# A Nanobody Against an NAD-Dependent Epimerase/Dehydratase Domain

A methionine on one of the target's helices was the landmark of this site, a greasy side chain at which all three of the nanobody's CDR loops met. Arginines and a lysine lay around it. The target was an NAD-dependent epimerase/dehydratase domain-containing protein, and the binder was a 118-residue nanobody (VHH). Every structure and every effect on binding described here came from calculation, not experiment.

Target sequence: MDKARELGEEGVAGHAVPGDLSGPLSEATHLLISAGPDEGGDPMLKVLREEILRKAPQLEWAGYLSTTGVYGDHDGAWVDESTPLTPTTRRGALRVAAEAEWRSIPGLPLHIFRLAGIYGPGRGPFFKVRSGRARRIVKPGQVFSRIHVEDIAQVLAASIERPDPGAVYNLCDDDPAPPQDVIAYAAQLLGLPLPPEEDFETAEMTPMARSFYAESKRVRNRKIKTDLDVRLKYPTYREGLAALLAEETEKGAGD

Starting nanobody: EVQLVESGGGLVQPGGSLRLSCAASGYTSDIIWTGWYRQAPGKGREFVAAIESDGYINYADSVKGRFTISRDNSKNTVYLQMNSLRAEDTAVYYCAAVDDGMDGDDYWGQGTQVTVSS

Backbone model:
Amino acid sequence: MDKARELGEEGVAGHAVPGDLSGPLSEATHLLISAGPDEGGDPMLKVLREEILRKAPQLEWAGYLSTTGVYGDHDGAWVDESTPLTPTTRRGALRVAAEAEWRSIPGLPLHIFRLAGIYGPGRGPFFKVRSGRARRIVKPGQVFSRIHVEDIAQVLAASIERPDPGAVYNLCDDDPAPPQDVIAYAAQLLGLPLPPEEDFETAEMTPMARSFYAESKRVRNRKIKTDLDVRLKYPTYREGLAALLAEETEKGAGD
Amino acid sequence: EVQLVESGGGLVQPGGSLRLSCAASGYTSDIIWTGWYRQAPGKGREFVAAIESDGYINYADSVKGRFTISRDNSKNTVYLQMNSLRAEDTAVYYCAAVDDGMDGDDYWGQGTQVTVSS
Repeated sequence: MDKARELGEEGVAGHAVPGDLSGPLSEATHLLISAGPDEGGDPMLKVLREEILRKAPQLEWAGYLSTTGVYGDHDGAWVDESTPLTPTTRRGALRVAAEAEWRSIPGLPLHIFRLAGIYGPGRGPFFKVRSGRARRIVKPGQVFSRIHVEDIAQVLAASIERPDPGAVYNLCDDDPAPPQDVIAYAAQLLGLPLPPEEDFETAEMTPMARSFYAESKRVRNRKIKTDLDVRLKYPTYREGLAALLAEETEKGAGD
Repeated sequence: EVQLVESGGGLVQPGGSLRLSCAASGYTSDIIWTGWYRQAPGKGREFVAAIESDGYINYADSVKGRFTISRDNSKNTVYLQMNSLRAEDTAVYYCAAVDDGMDGDDYWGQGTQVTVSS
């Protein structure tokens, strides 16, 4: 039951889907929107637009969880919050439209958080490495940016403490890294053999898995440090994976 | 380990219907894409249909209007309803899934046979 645990220290309400949120929304001082759009637009706004329009000027803080996919491919180059939005995927384009839709709500004290690849408990590489299903797919020059879920929670809490309506923040760690290096490190931590290496051009992959490799960019995180005074708990995937493994070991994971 | 198990295949007459299921078990919380592929004897693997976690659906042109993909999140199961079946739909049907993990890789089931007898 890990609902909004990482966000639950405050009076934060955030739900995806149609429903009876009108009661909780009328009492809320803070709103967190975590649901992604579909082709019909933002699912919360489809259902609750009128309530949100009415409540928006009264909120102390609103946050929208977006994605660094809004930037699209940059051939491995660095991007920051001032970089134009040039999505290369349908999902990226839908997310750009959703950011714009939420921005259009008058009086909403909106903060946009563009998340890099999320990892943490329940979202890590150790299961695949232990099961022998992991592989190190290599595309020269490919990197992914990542963020540990606890650092997402830290940034959101910091933004609530230092509101700046209209702000956009990239949420990522300090080390954009190739996926094969992350897998190799996970195997090293487990004391297991290095998973097989495969060339991206010949690796058998679904189109969705291949689409992750269509975008390579390095996401800058300076703004959360300068504006929100954030000090990442997990500055790189190395610290993050070590902590993830330590948690699994404490759980006595019946592996 | 994530396991994908296909079921619902069988023998059917032309014009008939079958519903395939792809049940995911194990570490399933991160699955963002589930799709169906098929492979006829002597042919390469062919995309059939896919559904994404945000509800986006894509079909191969050869099955549009006849096949419907759907998902039941409470059962971690994706369905492929196949109507108006034809002899050329005869194949082994495979389920594939992609998770939101750090490595950007996919999972495959072992397949279920669909035979449309002419």

Residues were numbered sequentially along each chain, not by an antibody scheme. The central methionine was the target's M208. Each trial made one change to the nanobody and was compared with the current lead, initially the starting design.

## The CDR loops and the target's arginines

The first trial changed D to S at position 30, in CDR1, after which the nanobody was predicted to bind about as tightly as the current lead. D30 had rested against the target's loop residue R123 and formed a salt bridge with it. The small, neutral serine kept the contact without the charge pairing, which suggested that this bridge contributed little. The change was not kept.

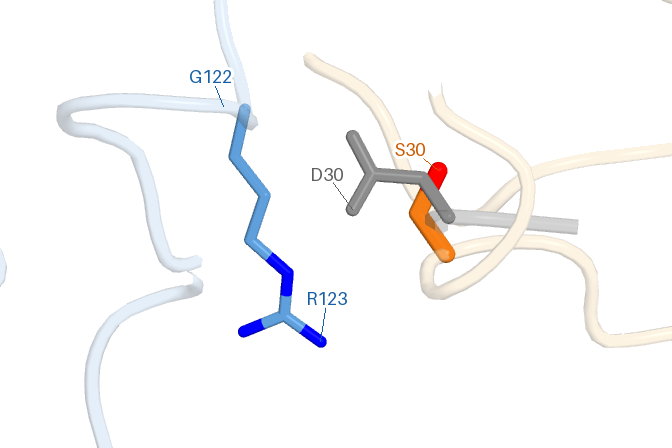
D to S at position 30 near target G122 and R123, with the old side chain in gray, the new one in orange and the target's residues in blue. Each close-up shows one of several predicted models, with close polar atoms joined by dashes; a bond that most other predictions lack is treated as absent in the text.

When it came to M to V at position 102, in CDR3, computed binding stayed roughly where it was, and methionine was retained. M102 had packed against the target's Y119, R146, V182 and L241, with a backbone hydrogen bond to R146. The shorter, branched valine only packed on R146. Elsewhere, binder D103 lost its salt bridge to target K128, binder V98 left target F212, and binder D105 shifted its packing from R135 to K128. The contacts did not explain why these losses cost so little.

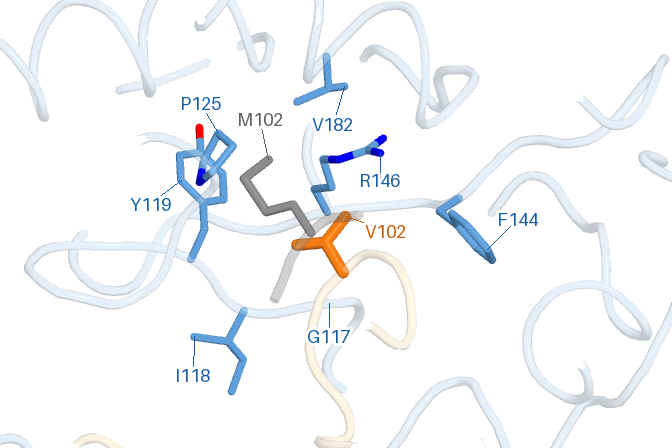
M to V at position 102, with target residues including Y119, R146 and V182.

With E to R at position 52, in CDR2, the variant was expected to bind far more weakly than the current lead. E52 had formed a salt bridge with the target's helical R90 while lying against M208. The arginine variant could not be placed reliably on the target, so its contacts were unknown. A longer, positive side chain facing R90 would plausibly have replaced attraction with repulsion and crowding. Glutamate stayed.

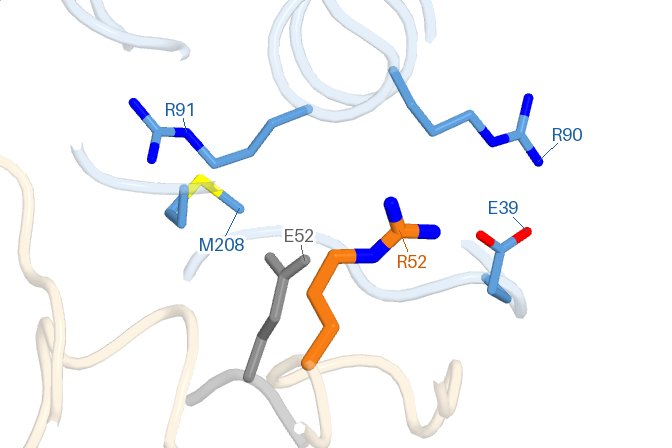
E to R at position 52, with target E39, R90, R91 and M208.

Changing Y to M at position 56, also in CDR2, left predicted recognition of the target essentially unaltered. The tyrosine had lain against the target's E39 and R90, whereas methionine touched only R90. A flexible, nonpolar chain apparently served as well as a ring beside this arginine, but gave no reason to replace the current lead.

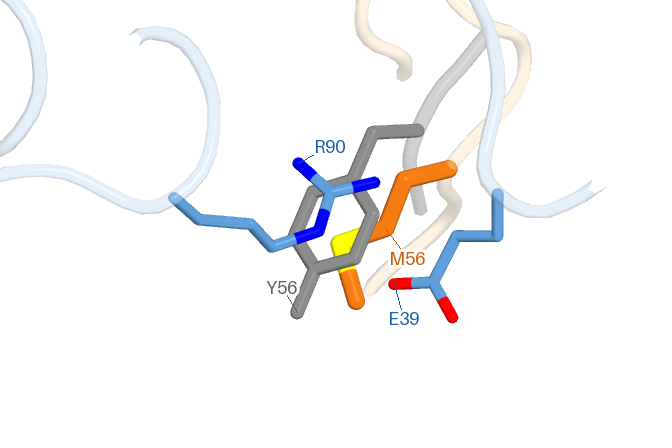
Y to M at position 56, with target E39 and R90.

Following a change of D to N at position 30, the nanobody was predicted to bind less tightly, and the variant was set aside. Asparagine still packed on target R123 and gained a hydrogen bond to the backbone of G124, but the salt bridge disappeared, as did the packing of binder Y107 on target K128. Lost charge alone could not account for the result, because serine had been tolerated. A subtle repositioning of the nanobody was possible, though not established.

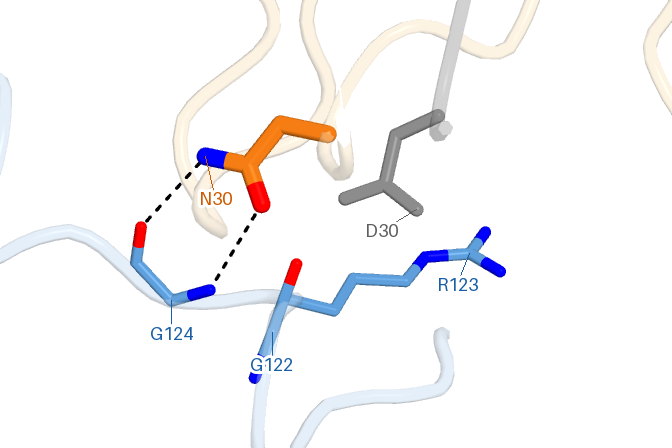
D to N at position 30, with target G122, R123 and G124.

## The start of CDR3

As for D to E at position 99, modelled binding got better, and this variant became the current lead. D99 had only grazed the target's F212, and the longer glutamate made little more than glancing contact with F212 and R123.

The larger differences lay further along CDR3. Binder M102 exchanged its backbone hydrogen bond to target R146 for a backbone-to-backbone bond with I118, in a strand. Binder D103 gained packing on F144 and a salt bridge to R146. Meanwhile, binder V98 lost contact with F212, and binder D100 lost its bridge to R123. Since the charge was unchanged, the extra methylene group probably acted indirectly, letting the loop settle differently against the target.

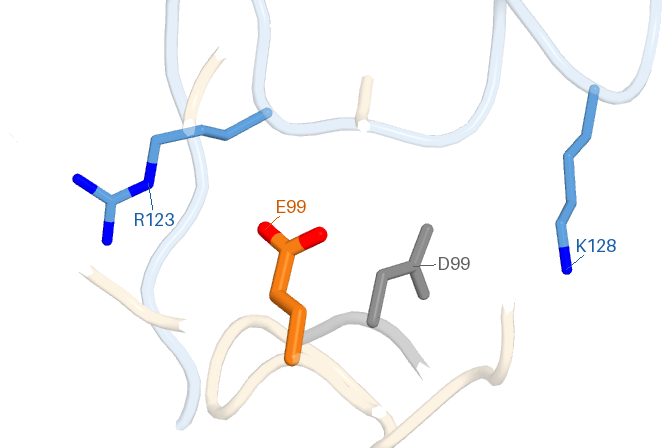
D to E at position 99, with target R123 and K128.

A variant with V to H at position 98 was expected to bind about as tightly as the new current lead, and was not adopted. Both side chains packed on the target's M208 and A209, so this helical surface seemed to accept a larger, more polar ring. Binder Y107 gained contact with target R133, but the binder's M102 left P125, its D103 left F144, and its D105 lost a salt bridge to K128.

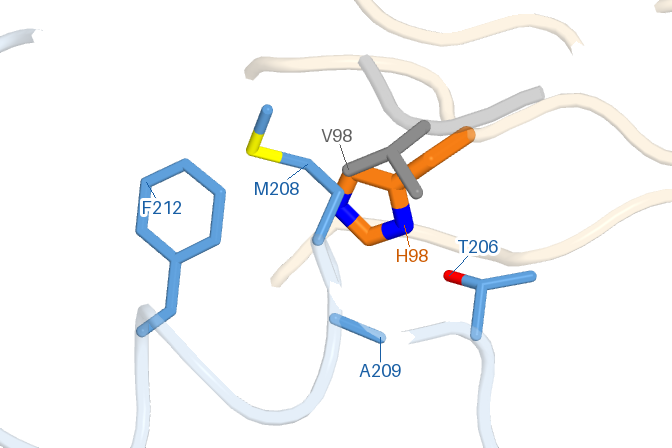
V to H at position 98, with target T206, M208, A209 and F212.

## CDR1 and CDR2 around R90, R123 and M208

On changing Y to Q at position 56, predicted recognition continued much as before. In the current lead the tyrosine packed only on target R90, and the polar glutamine did the same. A salt bridge also appeared between binder E99 and target R123, without evident benefit. Tyrosine was retained.

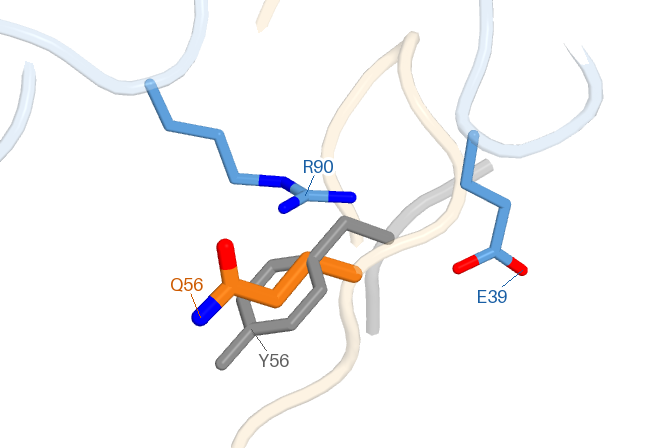
Y to Q at position 56, with target E39 and R90.

After a change of D to E at position 30, computed binding was about as tight as in the current lead, which remained in place. Despite keeping the charge, glutamate lost the salt bridge to target R123 and made no persistent contact. Binder T28 replaced Y27 against target G122, binder V98 left A209, and binder D54 came close to the like-charged target E39. As with serine, the bridge at position 30 appeared dispensable.

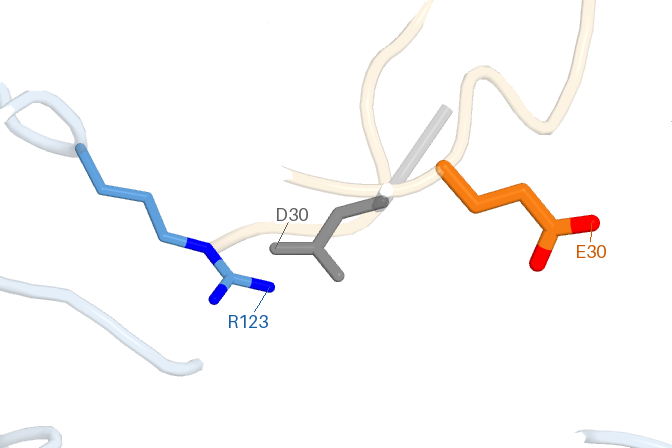
D to E at position 30, with target R123.

For Y to F at position 56, predicted binding again held level, and the change was not carried forward. Phenylalanine packed on target R90 just as tyrosine had, without the hydroxyl group. Together with methionine and glutamine, it suggested that neither the hydroxyl nor the ring was needed for this contact.

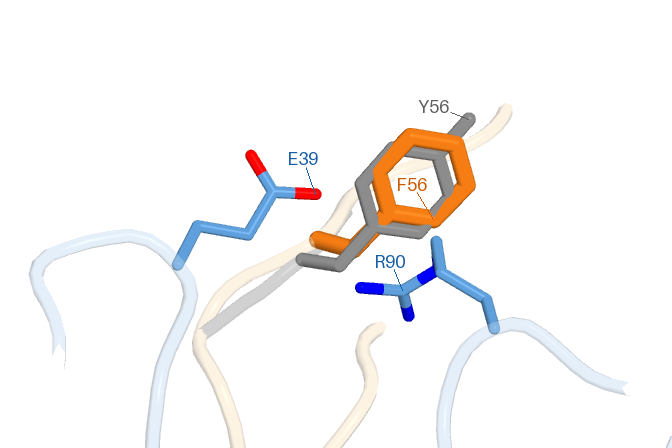
Y to F at position 56, with target E39 and R90.

The variant with W to Y at position 33, in CDR1, was expected to bind more tightly, and it became the current lead. Tryptophan had covered the target's T206, P207 and M208, where a loop entered the helix. Tyrosine kept T206 and M208 but released P207, while the framework residue W108 gained a backbone hydrogen bond to target R133. The smaller ring may have allowed the nanobody to seat more favorably while still covering the methionine.

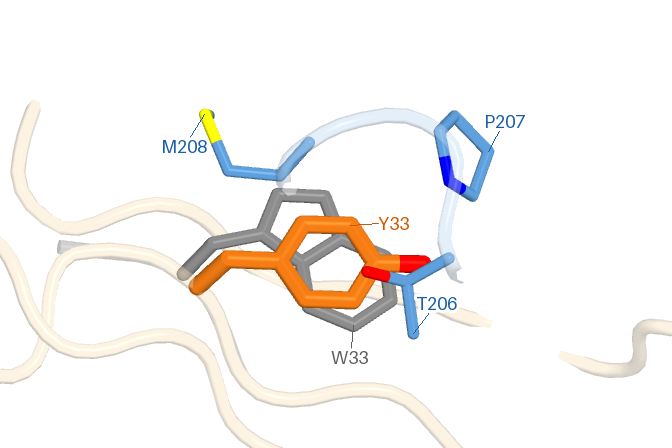
W to Y at position 33, with target T206, P207 and M208.

## The middle of CDR3 and the CDR2 turn

Changing D to N at position 103 made predicted recognition deteriorate, so aspartate was kept. D103 had packed on the target's F144 and P179 and formed a salt bridge with R146. Asparagine, similar in size but neutral, only brushed these and other nearby residues. Binder M102 also lost its packing on G117 and P125 and its backbone bond to I118, reverting to the earlier bond with R146. This partly undid the arrangement that had arrived with E99, suggesting that the charge at position 103 helped to hold the loop there.

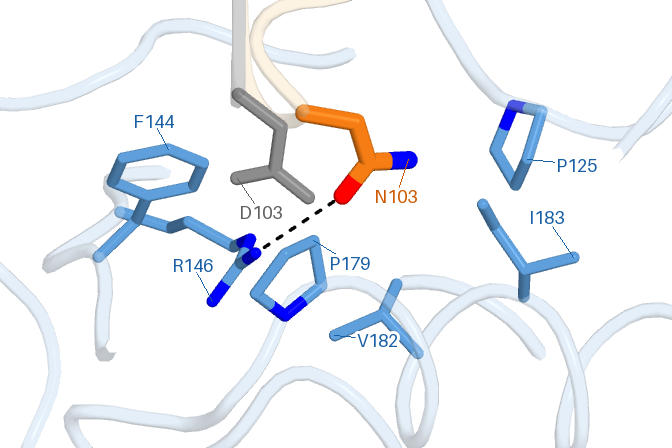
D to N at position 103, with target residues including F144, R146 and P179.

Following a change of G to P at position 104, the nanobody was predicted to bind about as tightly as the current lead, and glycine stayed. Glycine had scarcely reached the target's A209 and F212, whereas the proline ring packed on F144 and F212. However, binder M102 lost G117 and P125, and binder D103 lost F144. The more rigid residue seemed to gain its contacts at its neighbors' expense.

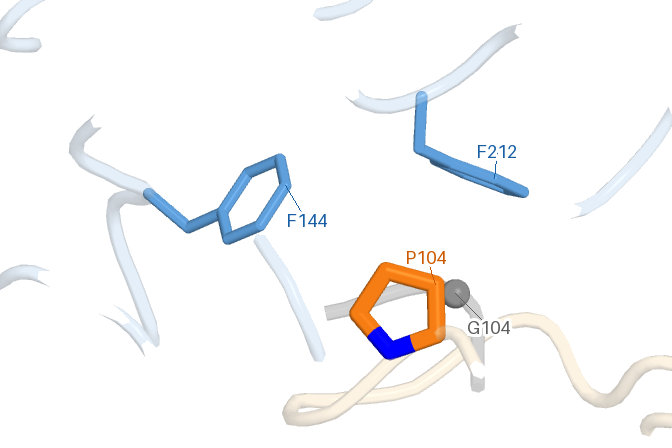
G to P at position 104, with target F144 and F212.

When it came to S to L at position 53, in CDR2, computed binding got worse, and the change was discarded. The serine had hydrogen-bonded to the target's helical R91. Leucine, bulkier and lacking a polar side chain, found no lasting partner. Binder M102 also left target G117, and binder W108 lost its bond to R133. A small polar group probably suited this charged surface better than a hydrocarbon.

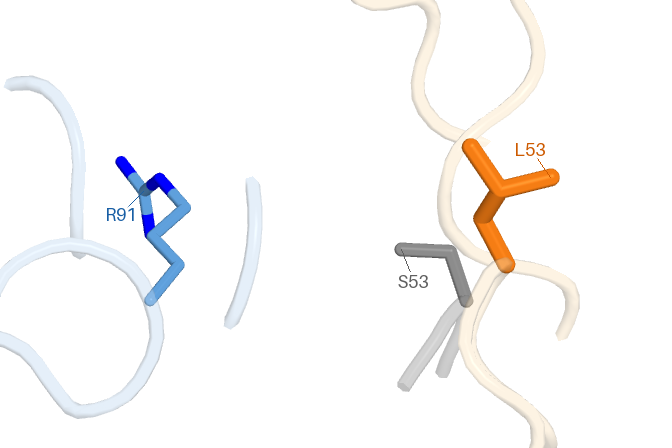
S to L at position 53, with target R91.

## The interface as a whole

The best design carried two changes, D to E at position 99 and W to Y at position 33. It was predicted to bind far better than the starting nanobody, and its interface was modelled with confidence.

Final nanobody: EVQLVESGGGLVQPGGSLRLSCAASGYTSDIIYTGWYRQAPGKGREFVAAIESDGYINYADSVKGRFTISRDNSKNTVYLQMNSLRAEDTAVYYCAAVEDGMDGDDYWGQGTQVTVSS

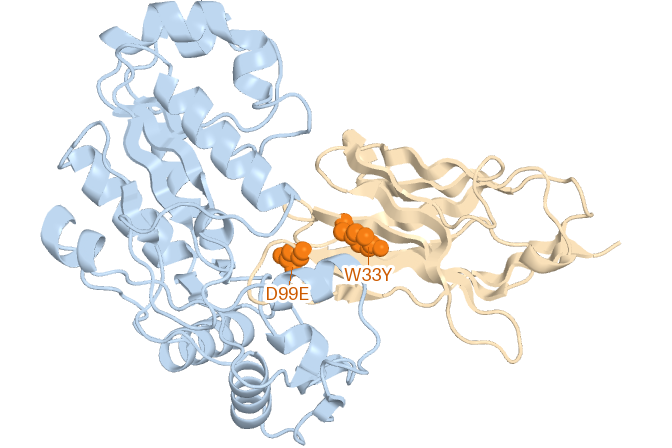
The whole final complex, with the target in pale blue, the nanobody in pale orange and the side chains that differ from the start as orange spheres.

The predictions favored a binder that covered the target's M208 and answered the surrounding arginines at particular places. The clearest preferences were for glutamate at binder position 52 facing R90, aspartate at 103 facing R146, and a small hydrogen-bonding residue at 53 facing R91. Tyrosine was preferred to tryptophan at 33, over T206 and M208. Glutamate was preferred to aspartate at 99, apparently for its effect on how CDR3 lay against target I118 and R146. Binder D54, D100 and D106 also paired with target R90, R91 and R135, respectively, but were never varied.

Binder positions 56, 98, 102 and 104 tolerated the replacements tried, and position 30 accepted serine or glutamate, so a visible contact was not always a necessary one. The predictions argued against asparagine at 30 or 103, leucine at 53 and, most strongly, arginine at 52, opposite the target's own R90.